User: The target is the bacterial addiction module toxin RelE: MAYYNVIWRTSAERELRRLPREAITNMVALAAALANDPFPRGVTKLAGTEHTWRLRSGDYRLIYSVAGEALVVEIVRVGHRKEVYR

The starting minibinder is: SEEQKVETIKSMFKLLARIYSDDDDDDVDSAVQLVAEVLSLMANSEFIDELIDYVIEVFSEKLNEKILEALKRDGFTKAYEKFKKHYEKYLKEQ

Modelled complex:
């Protein structure tokens, strides 16, 4: 079973810092788990994309891309469901 | 591999430490609880001592004391004893 390198886009880290404290820790833990399984139950592929996926936790969303050949998961967006889809 | 798992955990700890480095008195309980739970899950790993040393290095003394308290309060006895030993050694060397 392959392990993925999980990286955070700088803009996503800025989004993370603005979340409520409990949401920050939930999102960080959720992202770290993607290293072992980038496609957990409840994941949804974003429409109109080839490699972009969404996980939800309460009112918050984690949006990430998967580069399967490079074994990289990049966290692209994090935020409240009303804001993350812009 | 277990080494990759440990590196993923360290990366998570570093991110949390960066976020909470400037704000020790506000709502840190969820981050403290997450760190304590991860250390408890790793208590029997050959890498536990490395992980504990990393936590002590990247988190403030105030947060490390809260982590130690959480380990004791939640009954994570093995992780608590190891963390306490490392933290007491760190304090003596300051």
């Amino acid at each position: 079973m392959a392990y993925y390198n999980v990286i955070w886009r700088t803009s996503a880290e800025r989004e993370l810092r603005r979340l409520p404290r409990e949401a920050i820790t939930n999102m960080v833990a959720l992202a770290a788990a993607l290293a072992n399984d980038p496609f957990p139950r409840g994941v949804t592929k974003l429409a109109g994309t080839e490699h972009t996926w969404r996980l939800r936790s309460g009112d918050y969303r984690l949006i990430y891309s998967v580069a399967g050949e490079a074994l990289v998961v990049e966290i692209v967006r994090v935020g409240h469901r009303k804001e993350v889809y812009r | 591999s277990e080494e990759q798992k440990v590196e993923t955990i360290k990366s998570m700890f570093k991110l949390l430490a960066r976020i909470y480095s400037d704000d020790d008195d506000d709502d840190v309980d969820s981050a403290v609880q997450l760190v304590a739970e991860v250390l408890s899950l790793m208590a029997n790993s050959e890498f536990i001592d490395e992980l504990i040393d990393y936590v002590i290095e990247v988190f403030s003394e105030k947060l490390n004391e809260k982590i130690l308290e959480a380990l004791k309060r939640d009954g994570f006895t093995k992780a608590y004893e190891k963390f306490k030993k490392h933290y007491e050694k760190y304090l003596k060397e300051q």

Advisor: However plausible they seem, all structures and binding effects here are predicted rather than measured.

User: What does the first trial, S1W/T8I/S30H on the binder, do?

Advisor: It ranks far worse than the start, which remains the incumbent. Originally, binder S1 grazes target Y3, T8 rests against target A32 and A35, and S30 hydrogen-bonds to target T25. The variant cannot be placed reliably. Added bulk or the loss of serine's hydroxyl may be responsible, but no single mutation can be blamed.

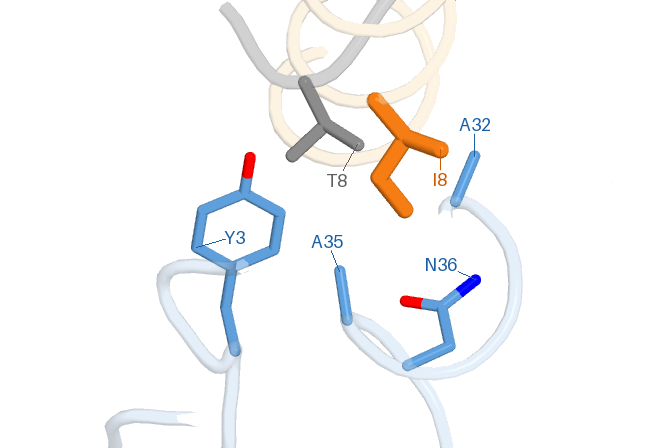
T8I beside target Y3, A32, A35 and N36, with the old side chain gray, the new one orange and target residues blue. Only one of the repeated predictions is pictured each time, with dashes for its possible hydrogen bonds; the text counts only contacts that most of the models share.

User: How about Y20->F, in the first helix?

Advisor: The calculation strongly favors it, making it the incumbent. Tyrosine lies against target R21; phenylalanine keeps that contact and adds target I24. Binder S30 also gains contact with target E22, and binder L34 with target T25. Without its hydroxyl, the ring probably settles more easily between isoleucine and the nonpolar stem of arginine.

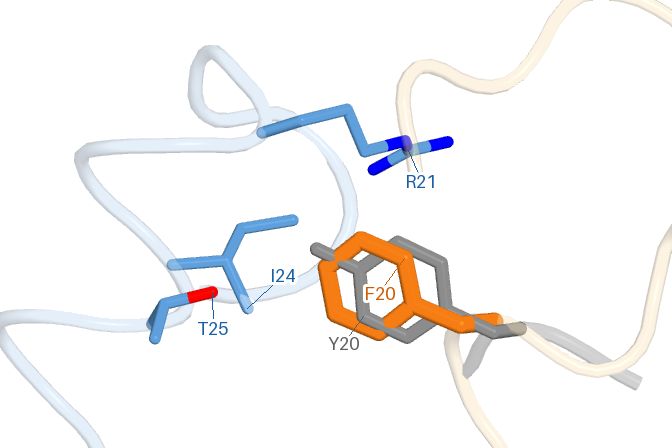
Y20F with target R21, I24 and T25.

User: And K5->T, earlier in that helix?

Advisor: The ranking is about level, so the incumbent stays. Both side chains only brush target Y3. A backbone hydrogen bond appears between binder Q4 and Y3, and binder T8 hydrogen-bonds to Y3 while losing target A35. These rearrangements bring no clear net benefit.

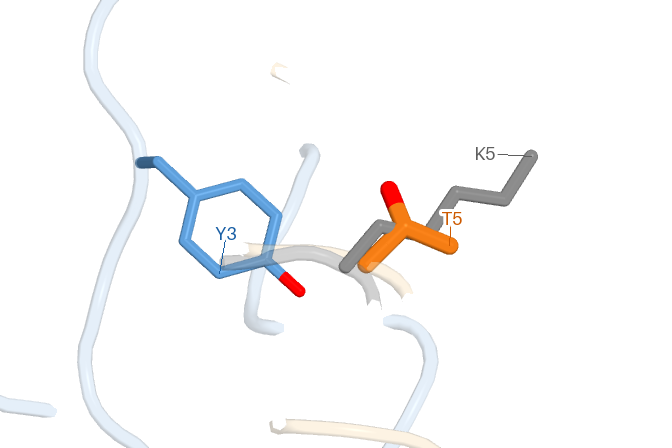
K5T with target Y3.

User: What happens with its neighbor, Q4->I?

Advisor: This ranks worse and is dropped. Glutamine sits against target Y3, whereas isoleucine finds no consistent partner here. A flexible, polar side chain may suit this edge of the interface better than a branched, oily one.

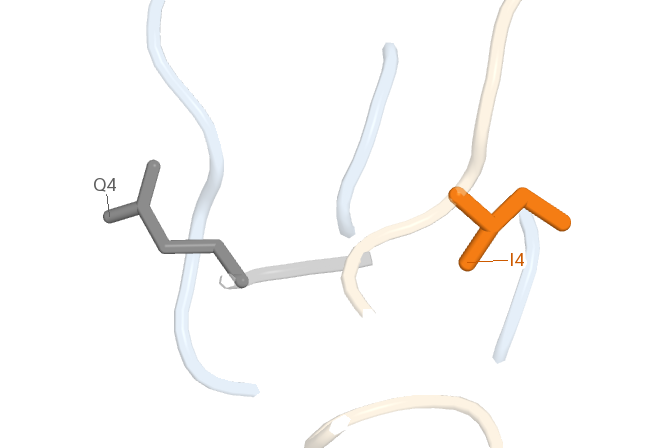
Q4I, with the old binder laid onto the new pose and no target residue close enough to draw.

User: What about L15->V, also in the first helix?

Advisor: It is heavily disfavored, and leucine stays. In the incumbent, L15 nestles against target W8, E13 and V28. Valine only skims target W8, L16 and V28. Both are hydrophobic, but valine is shorter and branches nearer the backbone, so it probably leaves this largely nonpolar patch underfilled.

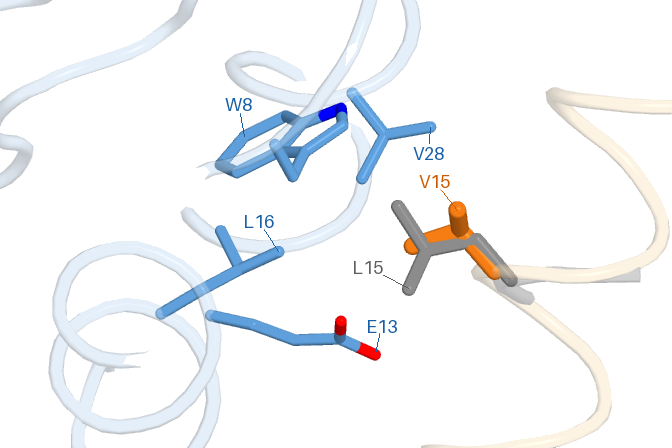
L15V among target W8, E13, L16 and V28.

User: How does R18->M fare, one helical turn along?

Advisor: The calculation disfavors it, so arginine is kept. Binder R18 forms a salt bridge with target E13, though it also lies near the positive charge of target R17. Neutral methionine removes both interactions and makes only glancing contact with R17. The bridge appears to be worth more than the repulsion costs.

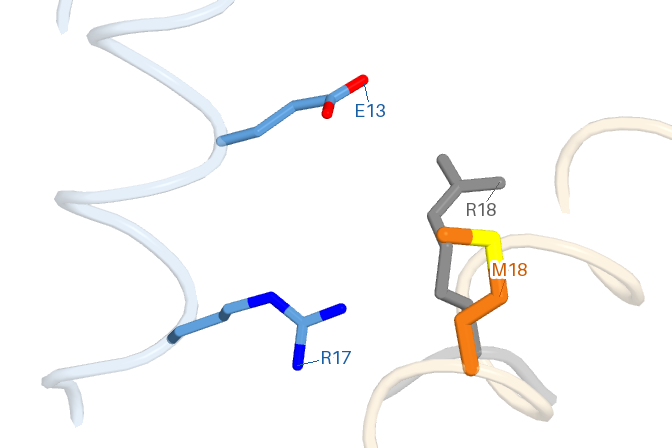
R18M with target E13 and R17.

User: What does Q4I/K14R/D27E give?

Advisor: It ranks worse than the incumbent and is set aside. Isoleucine retains the contact with target Y3 this time. Neither residue at position 14 engages the target consistently, and loop position 27 leans on target R21 as either acid. Binder S30 loses target E22. Q4->I is disfavored alone and could account for the decline, so the other mutations cannot be judged.

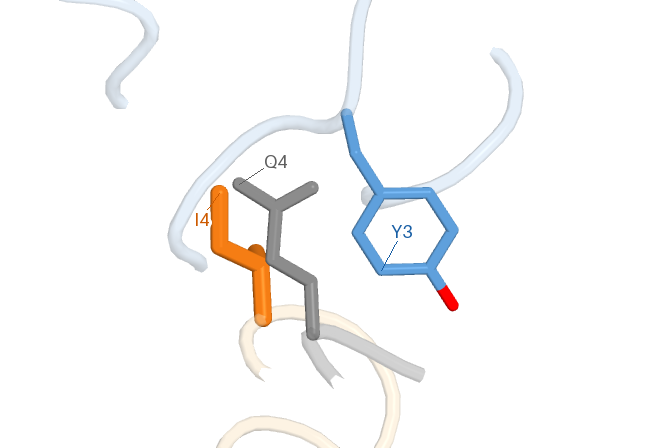
Q4I with target Y3.

User: And T8->Q, in the first helix?

Advisor: The calculation is essentially indifferent, and threonine stays. T8 touches target A32 and A35; the longer glutamine gives up A32, keeps A35 and reaches target Y3, N5 and V6. Binder F20 gains target T25, while binder S30 loses target E22. Reaching more of the target does not necessarily improve a design.

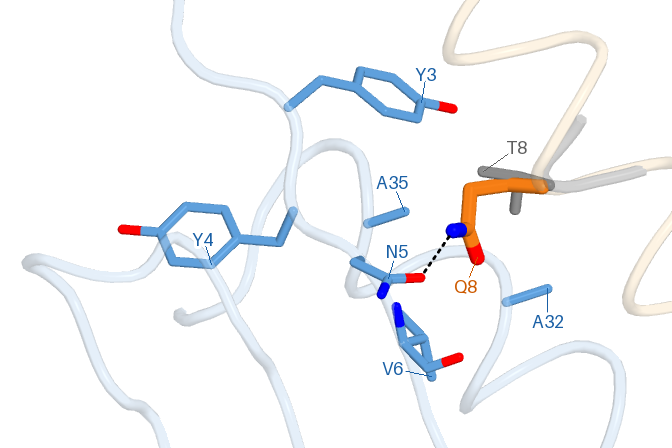
T8Q with target Y3, Y4, N5, V6, A32 and A35.

User: What comes of M12->A, a turn further on?

Advisor: It ranks better and becomes the incumbent, together with F20. Methionine presses against target V28 and A32, which alanine hardly reaches. The contacts alone do not explain the gain. Possibly the small side chain relieves crowding between the helices, or alanine's strong helical preference steadies the binder.

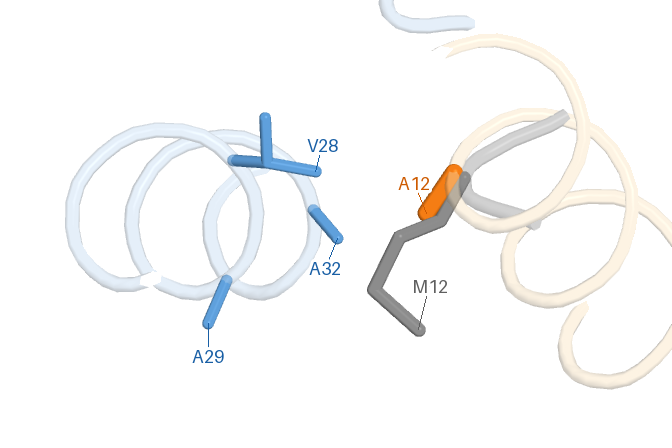
M12A facing target V28, A29 and A32.

User: How about A70->Q, in the fourth helix?

Advisor: The ranking barely moves, and alanine is retained. Neither residue makes lasting contact with the target, which fits a position outside the interface.

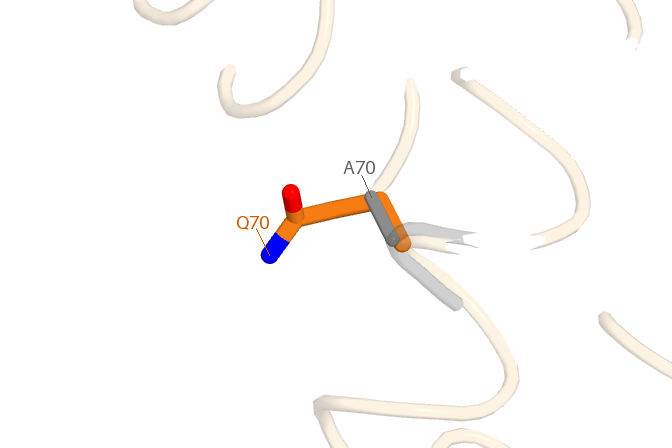
A70Q, with no target residue close enough to draw.

User: What does Q4->I do now that A12 is present?

Advisor: Again it is disfavored, leaving the incumbent in place. Both glutamine and isoleucine lie against target Y3 here, so losing that contact cannot be the general explanation. A preference for polarity, or for glutamine's greater ease in a helix, would fit all the trials at this position.

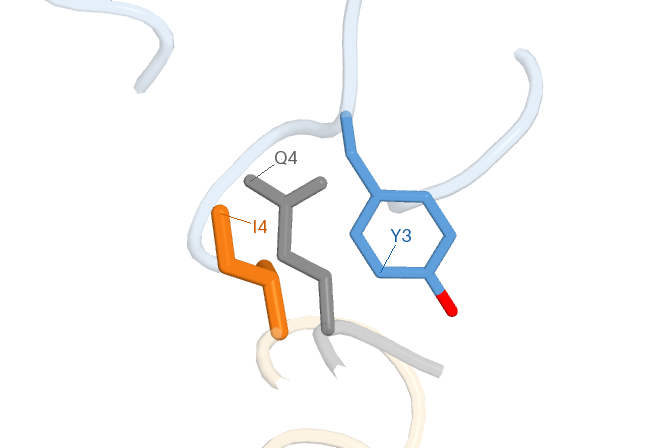
Q4I next to target Y3.

User: And K5->T on this incumbent?

Advisor: It ranks about the same and is not adopted. Lysine now rests against target Y3, while threonine only grazes it. The backbone hydrogen bond between binder Q4 and Y3 appears again, and binder T8 again loses target A35. Gains and losses seem to cancel.

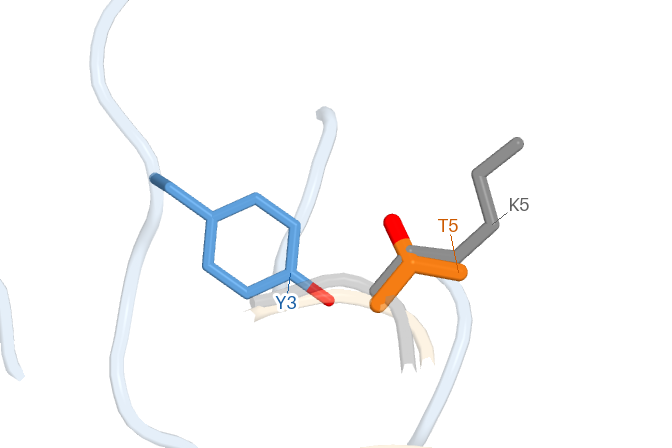
K5T next to target Y3.

User: What is the outcome of L15W/F20A/S30G?

Advisor: The calculation strongly disfavors it, so the incumbent holds. Beforehand, binder L15 contacts target W8, E13, L16 and V28, F20 meets target R21 and I24, and S30 touches target E22 and hydrogen-bonds to target T25. Afterward, no dependable binding arrangement emerges. Tryptophan may be too large, alanine removes the ring, and glycine removes the hydroxyl and can loosen a helix. Their separate effects are unresolved.

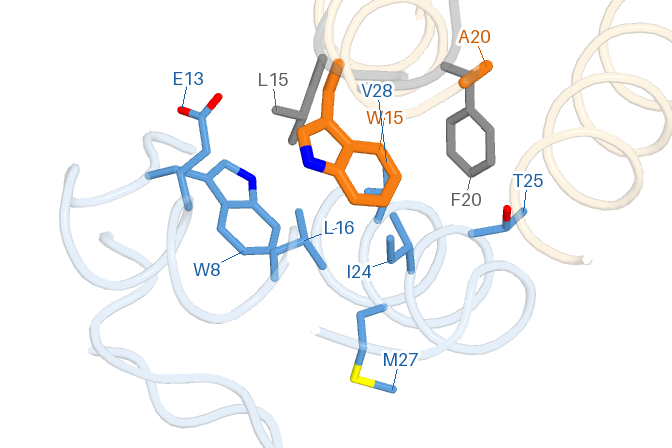
L15W and F20A laid onto the earlier design's pose, near target W8, E13, L16, I24, T25, M27 and V28.

User: How does K5T/D23E/A31V compare?

Advisor: It ranks better, and all three mutations join the incumbent. T5 trades lysine's firmer contact with target Y3 for light touches on Y3 and target N36. In the loop, D23 loses its salt bridge to target R21 on becoming glutamate, but binder D25 takes over that pairing. In the second helix, V31 skims target T25 just as alanine does.

The backbone hydrogen bond between binder Q4 and Y3 returns, while binder T8 loses target A35 and binder F20 loses target I24. Since K5->T alone makes little difference, the gain presumably involves the other mutations or the combination; the contacts do not settle which.

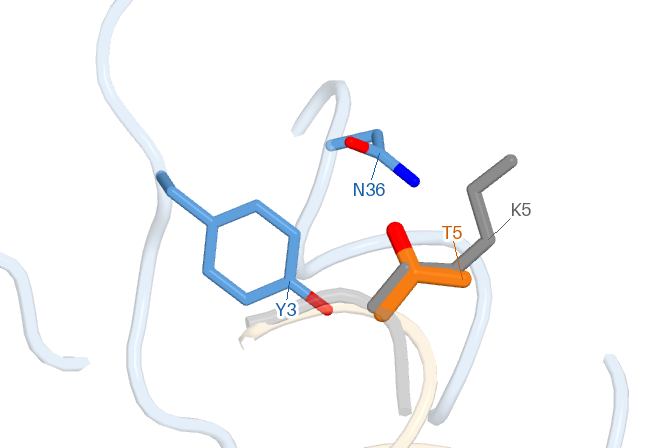
K5T with target Y3 and N36.

User: What about T5M/A12L/L15S?

Advisor: This ranks far worse and is discarded. In the incumbent, T5 lightly touches target Y3 and N36, A12 lightly touches target V28 and A32, and L15 fills the patch around target W8, L16 and V28. The variant has no trustworthy modelled position on the target. Small, polar serine at 15 is a likely culprit given the valine result, though restored bulk at 12 or the methionine at 5 could contribute.

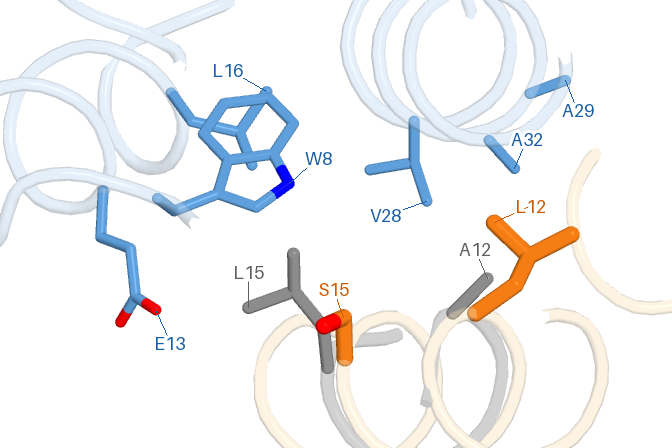
L15S and A12L laid onto the earlier design's pose, near target W8, E13, L16, V28, A29 and A32.

User: And D25P/S30K/L34V, in the loop and second helix?

Advisor: It is strongly disfavored, and the incumbent is unchanged. The binder shifts on the target. Proline at 25 loses the salt bridge to target R21. Lysine at 30 abandons target E22 and T25, instead touching target I24 and hydrogen-bonding to the backbone of target R17 and L19. Position 34 moves from T25 to R21.

Binder F20 gains target R17 and I24, binder Q33 gains R21, and binder R18 moves away from R17's like charge. However, binder L15 loses target L16, and binder L16 loses target V28. The new contacts apparently cannot replace the original fit, though no mutation is isolated.

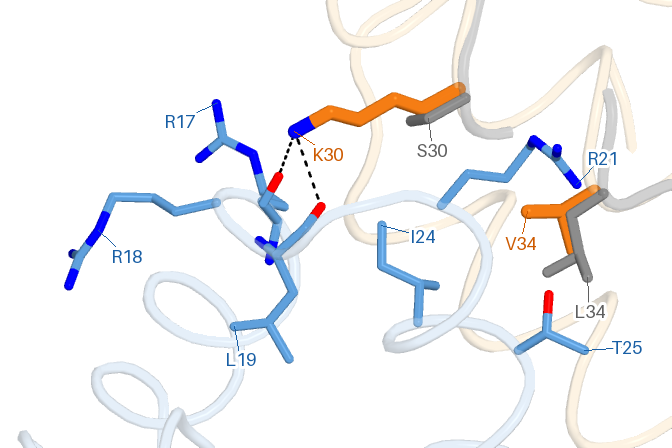
S30K and L34V, with the old binder laid onto the new pose, near target R17, R18, L19, R21, I24 and T25.

User: Which design is best overall?

Advisor: The one carrying K5T/M12A/Y20F/D23E/A31V ranks far better than the start and has a confidently predicted interface. Its sequence is: SEEQTVETIKSAFKLLARIFSDEDDDDVDSVVQLVAEVLSLMANSEFIDELIDYVIEVFSEKLNEKILEALKRDGFTKAYEKFKKHYEKYLKEQ

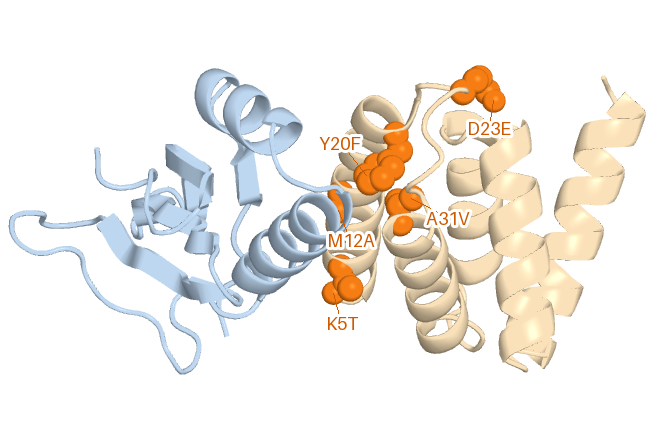
The whole final complex, with the target pale blue, the binder pale orange and side chains that differ from the start as orange spheres.

User: What does this target want from a binder?

Advisor: The predictions favor a first helix that presents well-fitting nonpolar side chains to target W8, L16, I24 and V28. Binder L15 is central, accompanied by L16 and I19, although those two are never varied. Position 20 does much better with phenylalanine than tyrosine beside target R21, and position 12 does better with alanine than methionine opposite target V28 and A32.

Around that core, the calculation favors arginine at 18 to pair with target E13, and glutamine at 4 beside target Y3. The best design also offers an acidic loop residue, D25, to target R21, and sets S30 and L34 against target T25, with serine providing a hydrogen bond. Evidence for these three comes only from combined mutations. Positions 5, 8 and 70 tolerate the polar replacements tried singly.

The predictions argue against shortening L15, neutralizing R18 or placing isoleucine at 4. They also suggest caution in replacing S30, since every variant that does so ranks far worse, albeit alongside other mutations.